# Side-chain changes in a minibinder against cold shock protein

The target is a cold shock protein, a small β-barrel from a family that binds single-stranded nucleic acids.

Target sequence: MATGTVKWFNAEKGFGFIEQDGGGPDVFAHYSNIAAQGFRELQEGQKVNFDIAQGQKGPTAENIVPA

Starting binder, a helical design of 87 residues: SEERVEMAKWYIDIDEIIYEEVGGDIEAFKTLLRAFVNYVAEKMDLSDEDYNYLESLIENVNNPRELYNKIRAFLEKLLEEAKKEAQ

Co-folded model of the target and the binder:
Amino acid sequence: MATGTVKWFNAEKGFGFIEQDGGGPDVFAHYSNIAAQGFRELQEGQKVNFDIAQGQKGPTAENIVPA
Amino acid sequence: SEERVEMAKWYIDIDEIIYEEVGGDIEAFKTLLRAFVNYVAEKMDLSDEDYNYLESLIENVNNPRELYNKIRAFLEKLLEEAKKEAQ
Repeated sequence: MATGTVKWFNAEKGFGFIEQDGGGPDVFAHYSNIAAQGFRELQEGQKVNFDIAQGQKGPTAENIVPA
Repeated sequence: SEERVEMAKWYIDIDEIIYEEVGGDIEAFKTLLRAFVNYVAEKMDLSDEDYNYLESLIENVNNPRELYNKIRAFLEKLLEEAKKEAQ
């Protein structure tokens, strides 16, 4: 489980970026990976918890939930 | 397939939005492009060669407009390939 802050989120296109707490690379947030218990969008400055999934090509964010 | 055509179109739009948001700051642009390219590479199941090409662009190209144009050109190639597969 990782924590971070949403840098910004484009609700029209359904994507955004998360800055990881404690450093590390920014991660791409696709709206489909936001837990579907309410709105599937994020807000700039929102604190989130998420899982880092290690794909073959690099880390991706999954199970993104408000912190 | 039609799904890959729509994905590629979406990625072209995303690349443009990222450039519009941060393209004047090359380091901010590269930071977001790394995250974006990792996602694209995973979802489109890019070859290691294509992924390495994208990473090399991000590492080596320091002019924001040039980097944006080269990333966009790659994504447009993916779109054209997807359209051929959908025929």

The site is a sheet face displaying the target's Trp8, Phe15, Phe17, Phe28 and His30, bordered by loops carrying Lys13, Asp26 and Lys57. The binder lays its first two helices across this face, while its third meets target Lys57. All structures and binding effects here are model predictions, not experimental findings.

## Y39V

Y39V is likely detrimental to binding relative to the running best, here the starting design. On helix 2, binder Tyr39 rests against target Phe28 and His30. Valine reaches only Phe28, and binder Phe36 also loses touch with target Phe17. The short branched side chain probably covers too little of this aromatic surface.

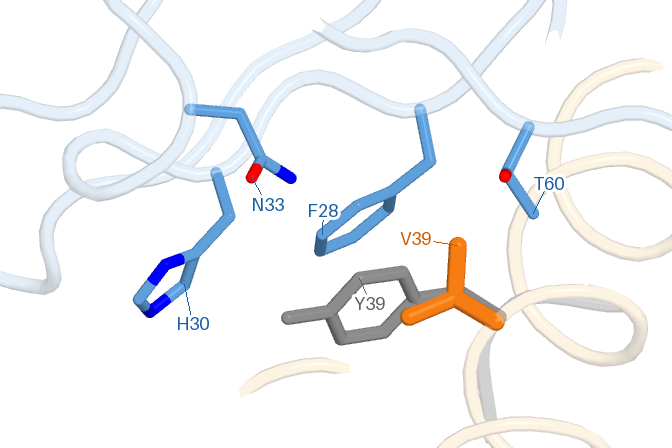
Y39V beside target Phe28 and His30, with the old side chain gray, the new one orange and target residues blue. Only one of the repeated predictions is pictured each time, with dashes for its possible hydrogen bonds; the text goes by what most predictions agree on, which may be fewer bonds.

## A35V

Scoring of A35V places its predicted binding below the running best. Binder Ala35, on helix 2, sits against target Phe17, Asp26, Val27 and Phe28. Valine keeps these neighbors, but binder Phe36 leaves both target phenylalanines and binder Thr31 leaves target Asp26. Despite new contacts around target Gly55 and Lys57, the extra bulk seems to prop the helix off the sheet.

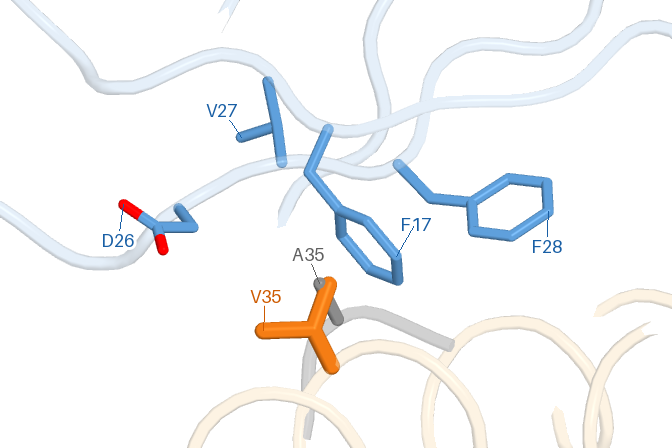
A35V among target Phe17, Asp26, Val27 and Phe28.

## E21R

By the model's reckoning, the E21R variant is a stronger binder than the running best. Glutamate and arginine at this helix 1 position both lie against target Trp8, so the contacts alone do not explain the gain. Plausibly the electron-rich indole prefers a cation to a carboxylate. E21R is carried forward.

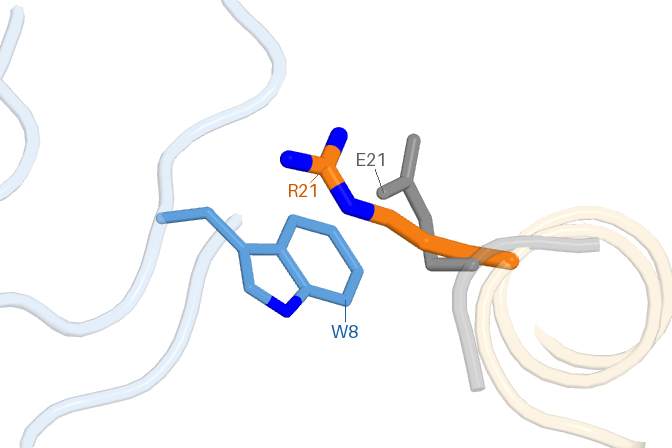
E21R next to target Trp8.

## E42K

Judged against the running best, E42K is predicted to improve binding. Binder Glu42, on helix 2, only grazes target Gly55, Gln56 and Thr60. Lysine leans on Thr60, hydrogen-bonds to it and forms a salt bridge with target Glu62. The new charge pairing apparently outweighs a lost bridge between binder Asp48 and target Lys57. E42K joins E21R in the running best.

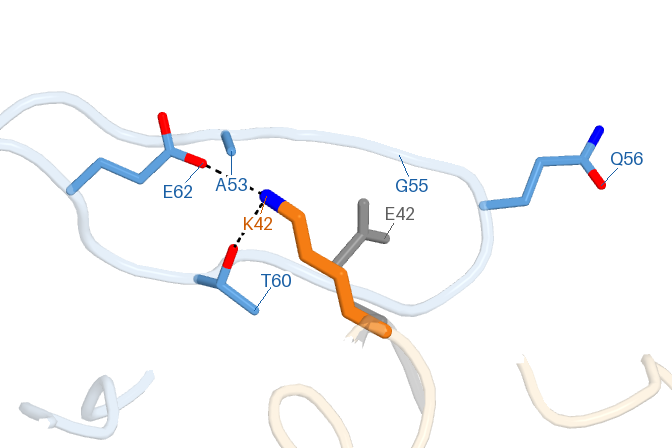
E42K with target Gln56, Thr60 and Glu62.

## I17K and I18E

Together, I17K and I18E are likely very detrimental to binding relative to the running best. On helix 1, binder Ile17 touches target Lys13 and Phe15, and binder Ile18 touches target Phe17. The variant cannot be placed reliably, so its contacts are unknown. Burying charges against phenylalanines is probably costly, though neither change can be singled out.

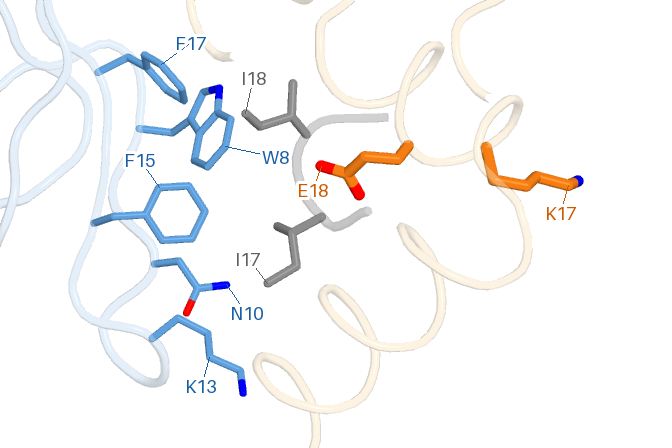
I17K and I18E laid onto the earlier design's pose, near target Lys13, Phe15 and Phe17.

## D13W

Scoring puts D13W below the running best in predicted binding. Binder Asp13, on helix 1, forms a salt bridge with target Lys13, whereas tryptophan simply lies against that lysine. A bulky ring may suit this polar edge of the site less well than an acid does.

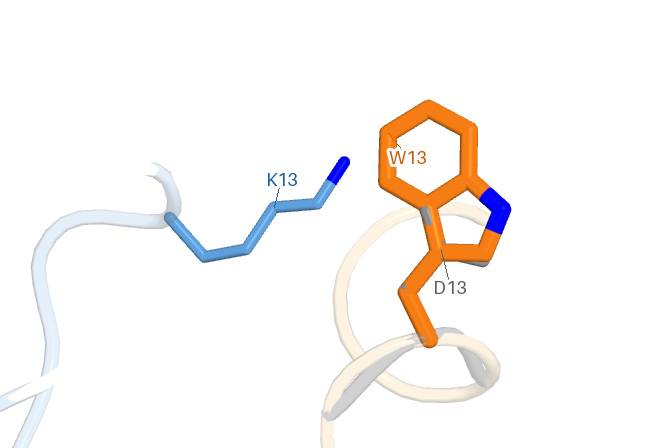
D13W beside target Lys13.

## I18F and N38W

The model makes the variant with I18F and N38W a far weaker binder than the running best. Beforehand, binder Ile18 meets target Phe17, and binder Asn38, on helix 2, meets target Gly58. No trustworthy arrangement emerges for the variant. Crowding by either larger ring is a reasonable guess.

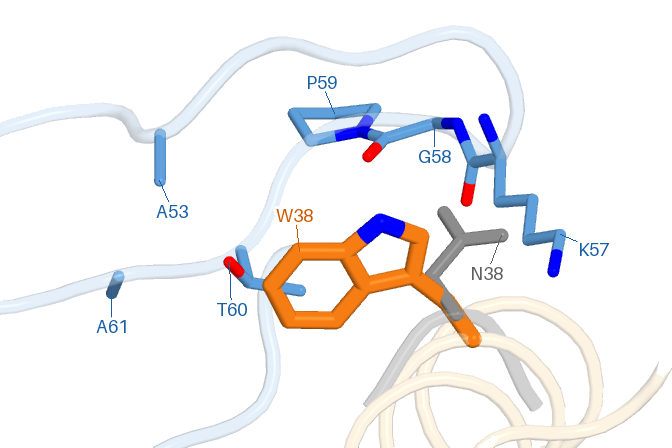
N38W superimposed on the earlier design's pose, near target Lys57, Gly58, Pro59 and Thr60.

## I17T and L32D

Judged against the running best, I17T with L32D is expected to diminish binding. Binder Thr17 keeps the isoleucine's partners and adds a hydrogen bond to target Lys13. On helix 2, binder Leu32 covers target Trp8 and Phe17. Aspartate still touches Phe17, hydrogen-bonds to Trp8 and pairs with target Lys7, but lies close to target Asp26. Repulsion and lost hydrophobic surface may outweigh the new bonds, with each change's share unresolved.

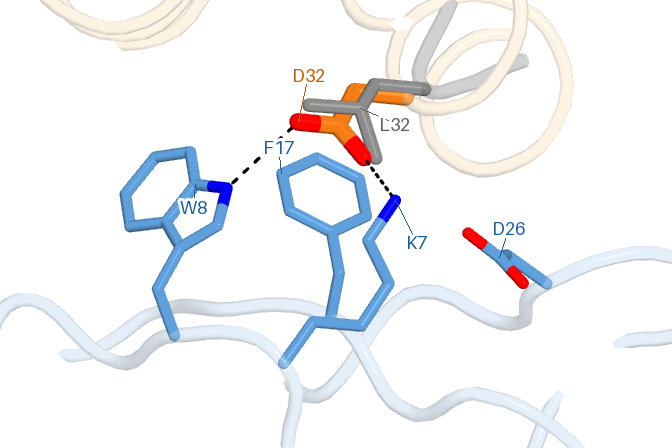
L32D among target Lys7, Trp8, Phe17 and Asp26.

## N38D

Relative to the running best, N38D is likely highly detrimental to binding. Aspartate keeps binder Asn38's contact with target Gly58 and adds one with target Lys57, so the contacts do not account for the drop. Perhaps a carboxylate, lacking the amide's hydrogen-bond donor, is costly to bury against this loop's backbone.

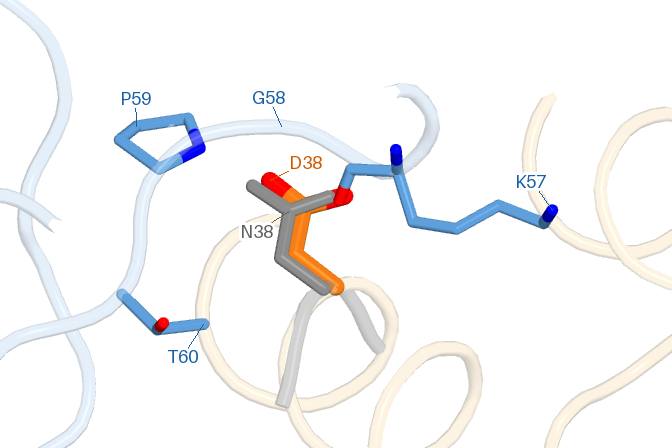
N38D beside target Lys57, Gly58, Pro59 and Thr60.

## T31S and L32K

Scoring of T31S with L32K places the pair below the running best in modelled binding. On helix 2, binder Thr31 touches target Asp26, and serine hydrogen-bonds to it instead. Binder Lys32 retains the leucine's contacts with target Trp8 and Phe17 and bridges to Asp26, but approaches target Lys7. Either charge at binder position 32 thus meets a like charge, a possible penalty, although the serine may also contribute.

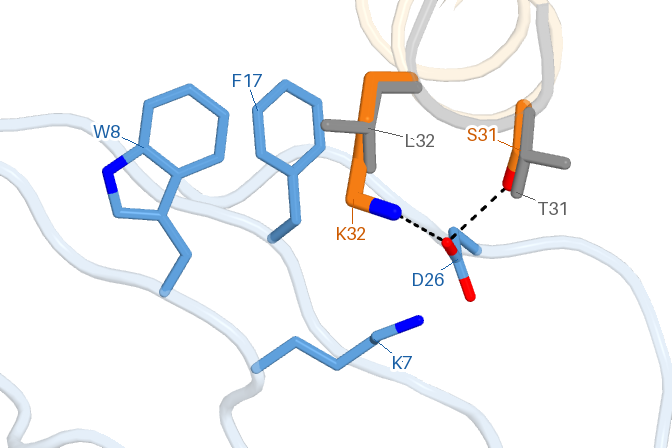
T31S and L32K with target Lys7, Trp8, Phe17 and Asp26.

## R21Y and A35Y

By the model's reckoning, R21Y with A35Y gives a much weaker binder than the running best. The changes replace the arginine on target Trp8 and the alanine tucked against target Phe17 and Phe28, and the resulting complex is too uncertain to read. Since even valine is unfavorable at binder position 35, tyrosine probably overfills the space, but its effect is not isolated.

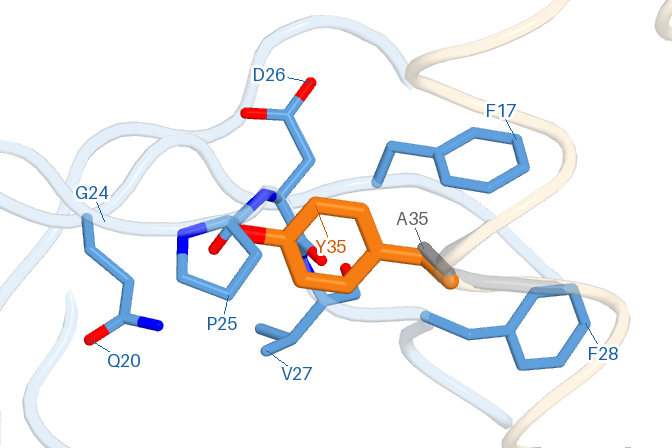
A35Y laid onto the earlier design's pose, near target Phe17, Asp26, Val27 and Phe28.

## D13E

Compared with the running best, D13E leaves predicted binding about the same. Both acids form the salt bridge to target Lys13, whose flexible side chain presumably accommodates the extra methylene. The running best keeps Asp13.

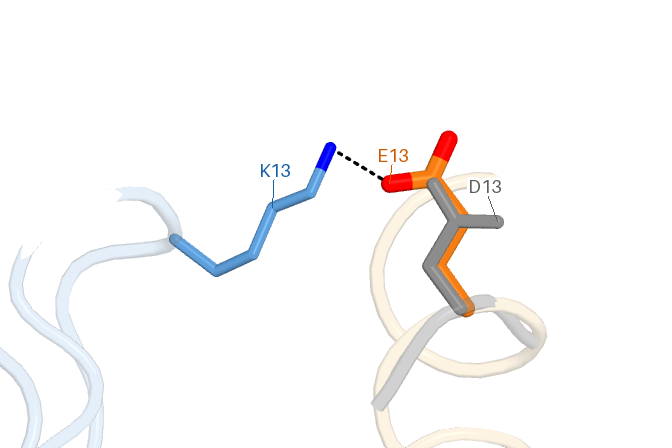
D13E beside target Lys13.

## N38F

N38F is likely to harm binding severely relative to the running best. Where asparagine touches only target Gly58, phenylalanine also reaches target Lys57 and Thr60. However, binder Ala41 and Lys42 lose their respective packing against those residues, and binder Trp10 leaves target Lys13. The ring appears to make its contacts at its neighbors' expense.

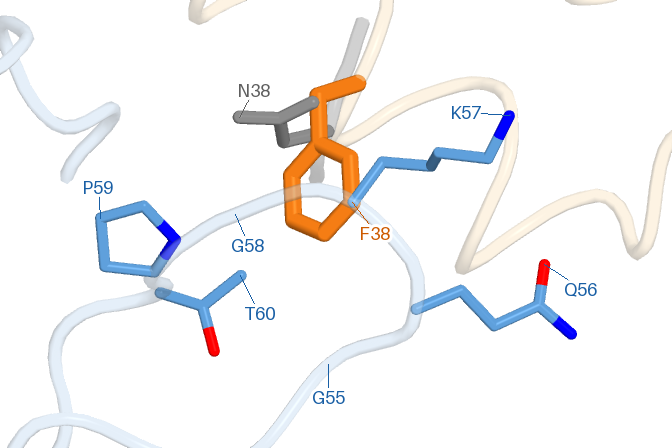
N38F alongside target Lys57, Gly58 and Thr60.

## W10E and L32N

Scoring places W10E with L32N above the running best in predicted binding. On helix 1, binder Trp10 rests on target Lys13 and Tyr31, while glutamate instead hydrogen-bonds to target His30. Binder Asn32 preserves the leucine's packing against target Trp8 and Phe17 and adds a hydrogen bond to Trp8 without introducing charge.

Elsewhere, binder Ile18 gains target Trp8 and Phe15 as partners, and binder Tyr39 hydrogen-bonds to His30. Binder Asp13 loses its salt bridge, and binder Lys42 its hydrogen bond to target Thr60. Closer seating on the aromatic face may explain the gain, which belongs to the pair. Both changes are carried forward.

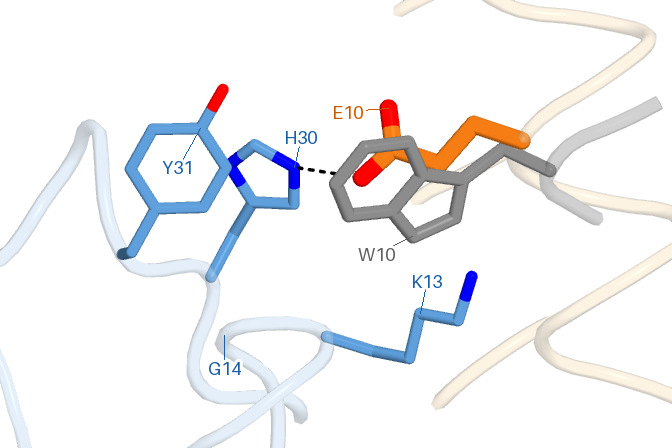
W10E near target Lys13, His30 and Tyr31.

## R21Q and N32I

The model reckons the variant with R21Q and N32I a weaker binder than the running best. Binder Gln21 still touches target Trp8, but without the arginine's charge. Binder Ile32 keeps target Phe17 while giving up the asparagine's packing and hydrogen bond with Trp8, and binder Ile18 withdraws from target Trp8 and Phe15. Either change could loosen the hold around that tryptophan.

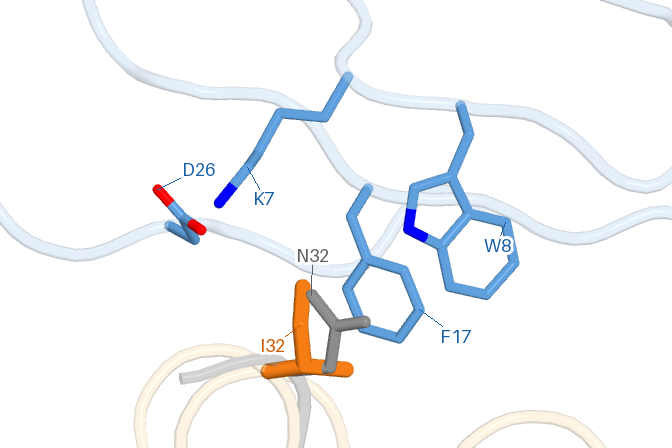
N32I among target Lys7, Trp8, Phe17 and Asp26.

## Y39F

Judged against the running best, Y39F confers essentially no change in computed binding. Phenylalanine maintains the packing with target Phe28 and His30 but cannot hydrogen-bond to the histidine. Taken with the valine result, this suggests that the ring matters more than the hydroxyl. The running best retains Tyr39.

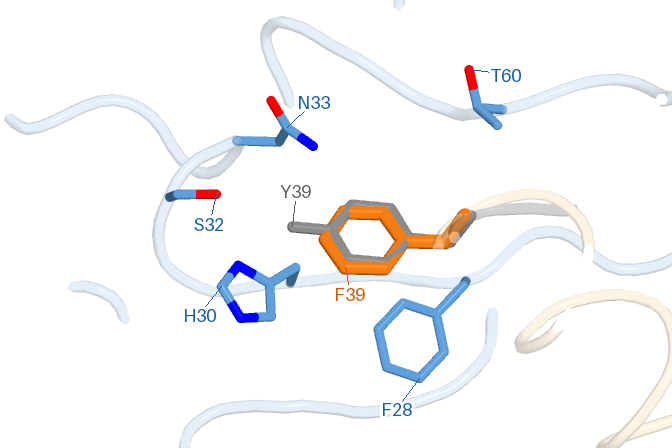
Y39F beside target Phe28 and His30.

## A35I

A35I is likely, relative to the running best, strongly detrimental to binding. Isoleucine touches the same target residues as alanine, but binder Thr31 parts from target Asp26, and binder Asn32 loses both its hydrogen bond and its packing with target Trp8. As with valine, added volume seems to push neighboring residues off the sheet.

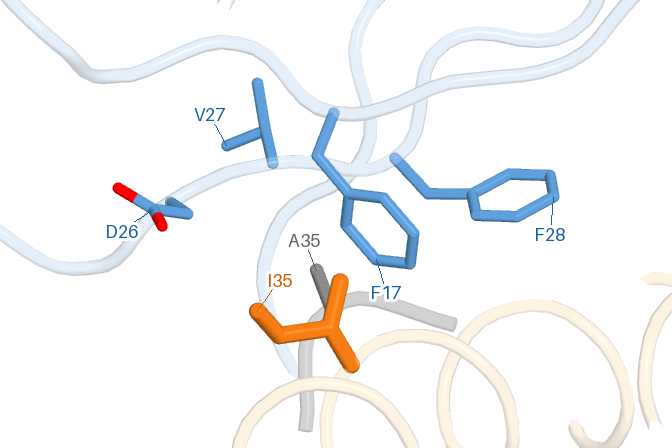
A35I among target Phe17, Asp26, Val27 and Phe28.

## N32R

Scoring of N32R puts its predicted binding far below the running best. Arginine keeps target Phe17 and forms a salt bridge with target Asp26, but abandons the asparagine's contacts with target Trp8 and comes near target Lys7. Binder Phe36 also loses Phe17. Repulsion and poorer aromatic coverage probably cost more than the bridge returns.

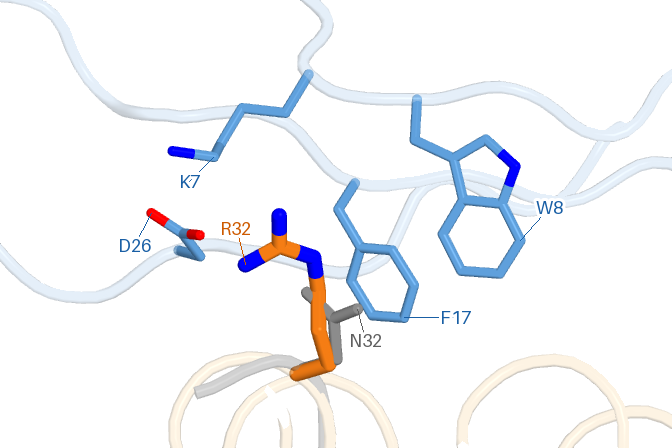
N32R with target Lys7, Trp8, Phe17 and Asp26.

## D13E and N32L

By the model's reckoning, the variant with D13E and N32L binds about as well as the running best. Binder Asp13 now only brushes target Lys13, and glutamate restores the salt bridge. Binder Leu32 covers target Trp8 and Phe17 without the asparagine's hydrogen bond, while binder Ile18 loses target Trp8 and Phe15. The changes may each be neutral or may offset one another, and neither is kept.

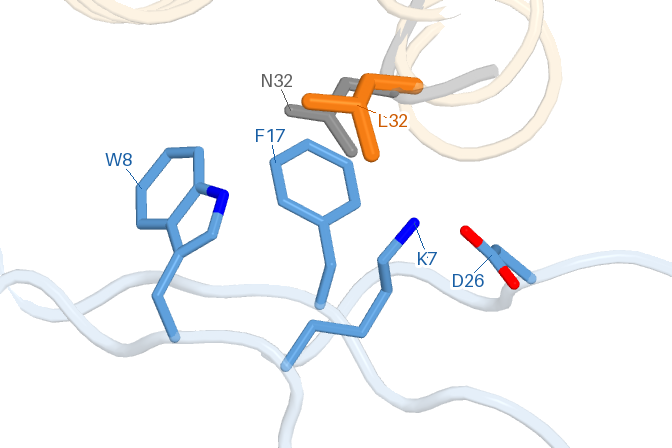
N32L among target Lys7, Trp8, Phe17 and Asp26.

## The design with W10E, E21R, L32N and E42K

The overall best carries these four changes. It is predicted to bind far better than the start, with a confidently modelled interface.

Final sequence: SEERVEMAKEYIDIDEIIYERVGGDIEAFKTNLRAFVNYVAKKMDLSDEDYNYLESLIENVNNPRELYNKIRAFLEKLLEEAKKEAQ

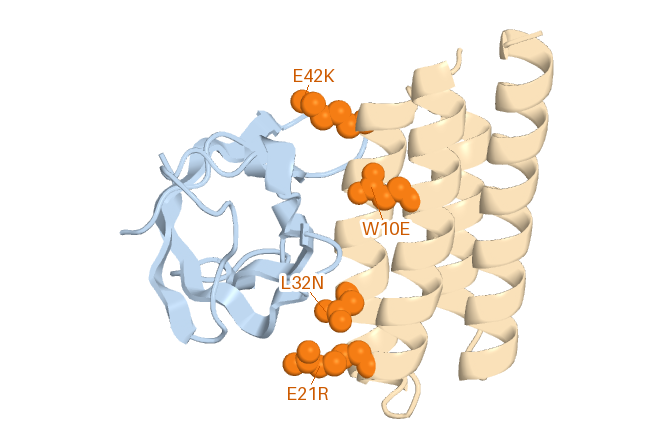
The whole final complex, with the target pale blue, the binder pale orange and side chains that differ from the start as orange spheres.

## What this target wants from a binder

The predictions favor hydrophobic cover for the target's aromatic face, supplied by binder Ile14, Ile17, Ile18 and Phe36, with tyrosine or phenylalanine at position 39. Among the residues tried, binder position 35 does best as a small alanine, and position 38 as asparagine against target Gly58. Binder position 32 suits an uncharged side chain that reaches both target Trp8 and Phe17, such as asparagine or leucine.

Around that core, they favor binder Arg21 on target Trp8, binder Lys42 opposite target Glu62 and, at least alongside Asn32, binder Glu10 near target His30. Either acid serves at binder position 13. Binder Ala41, Leu46, Asp48 and Tyr51 surround target Lys57, though no variant tests them.

The predictions argue against added bulk at binder position 35, an acid or aromatic ring at 38, tryptophan at 13 and loss of the ring at 39. Partly on the evidence of paired changes, they also disfavor charging positions 17 and 18 together, or placing a charge at 32, where a salt bridge to target Lys7 or Asp26 brings a like charge close to the other.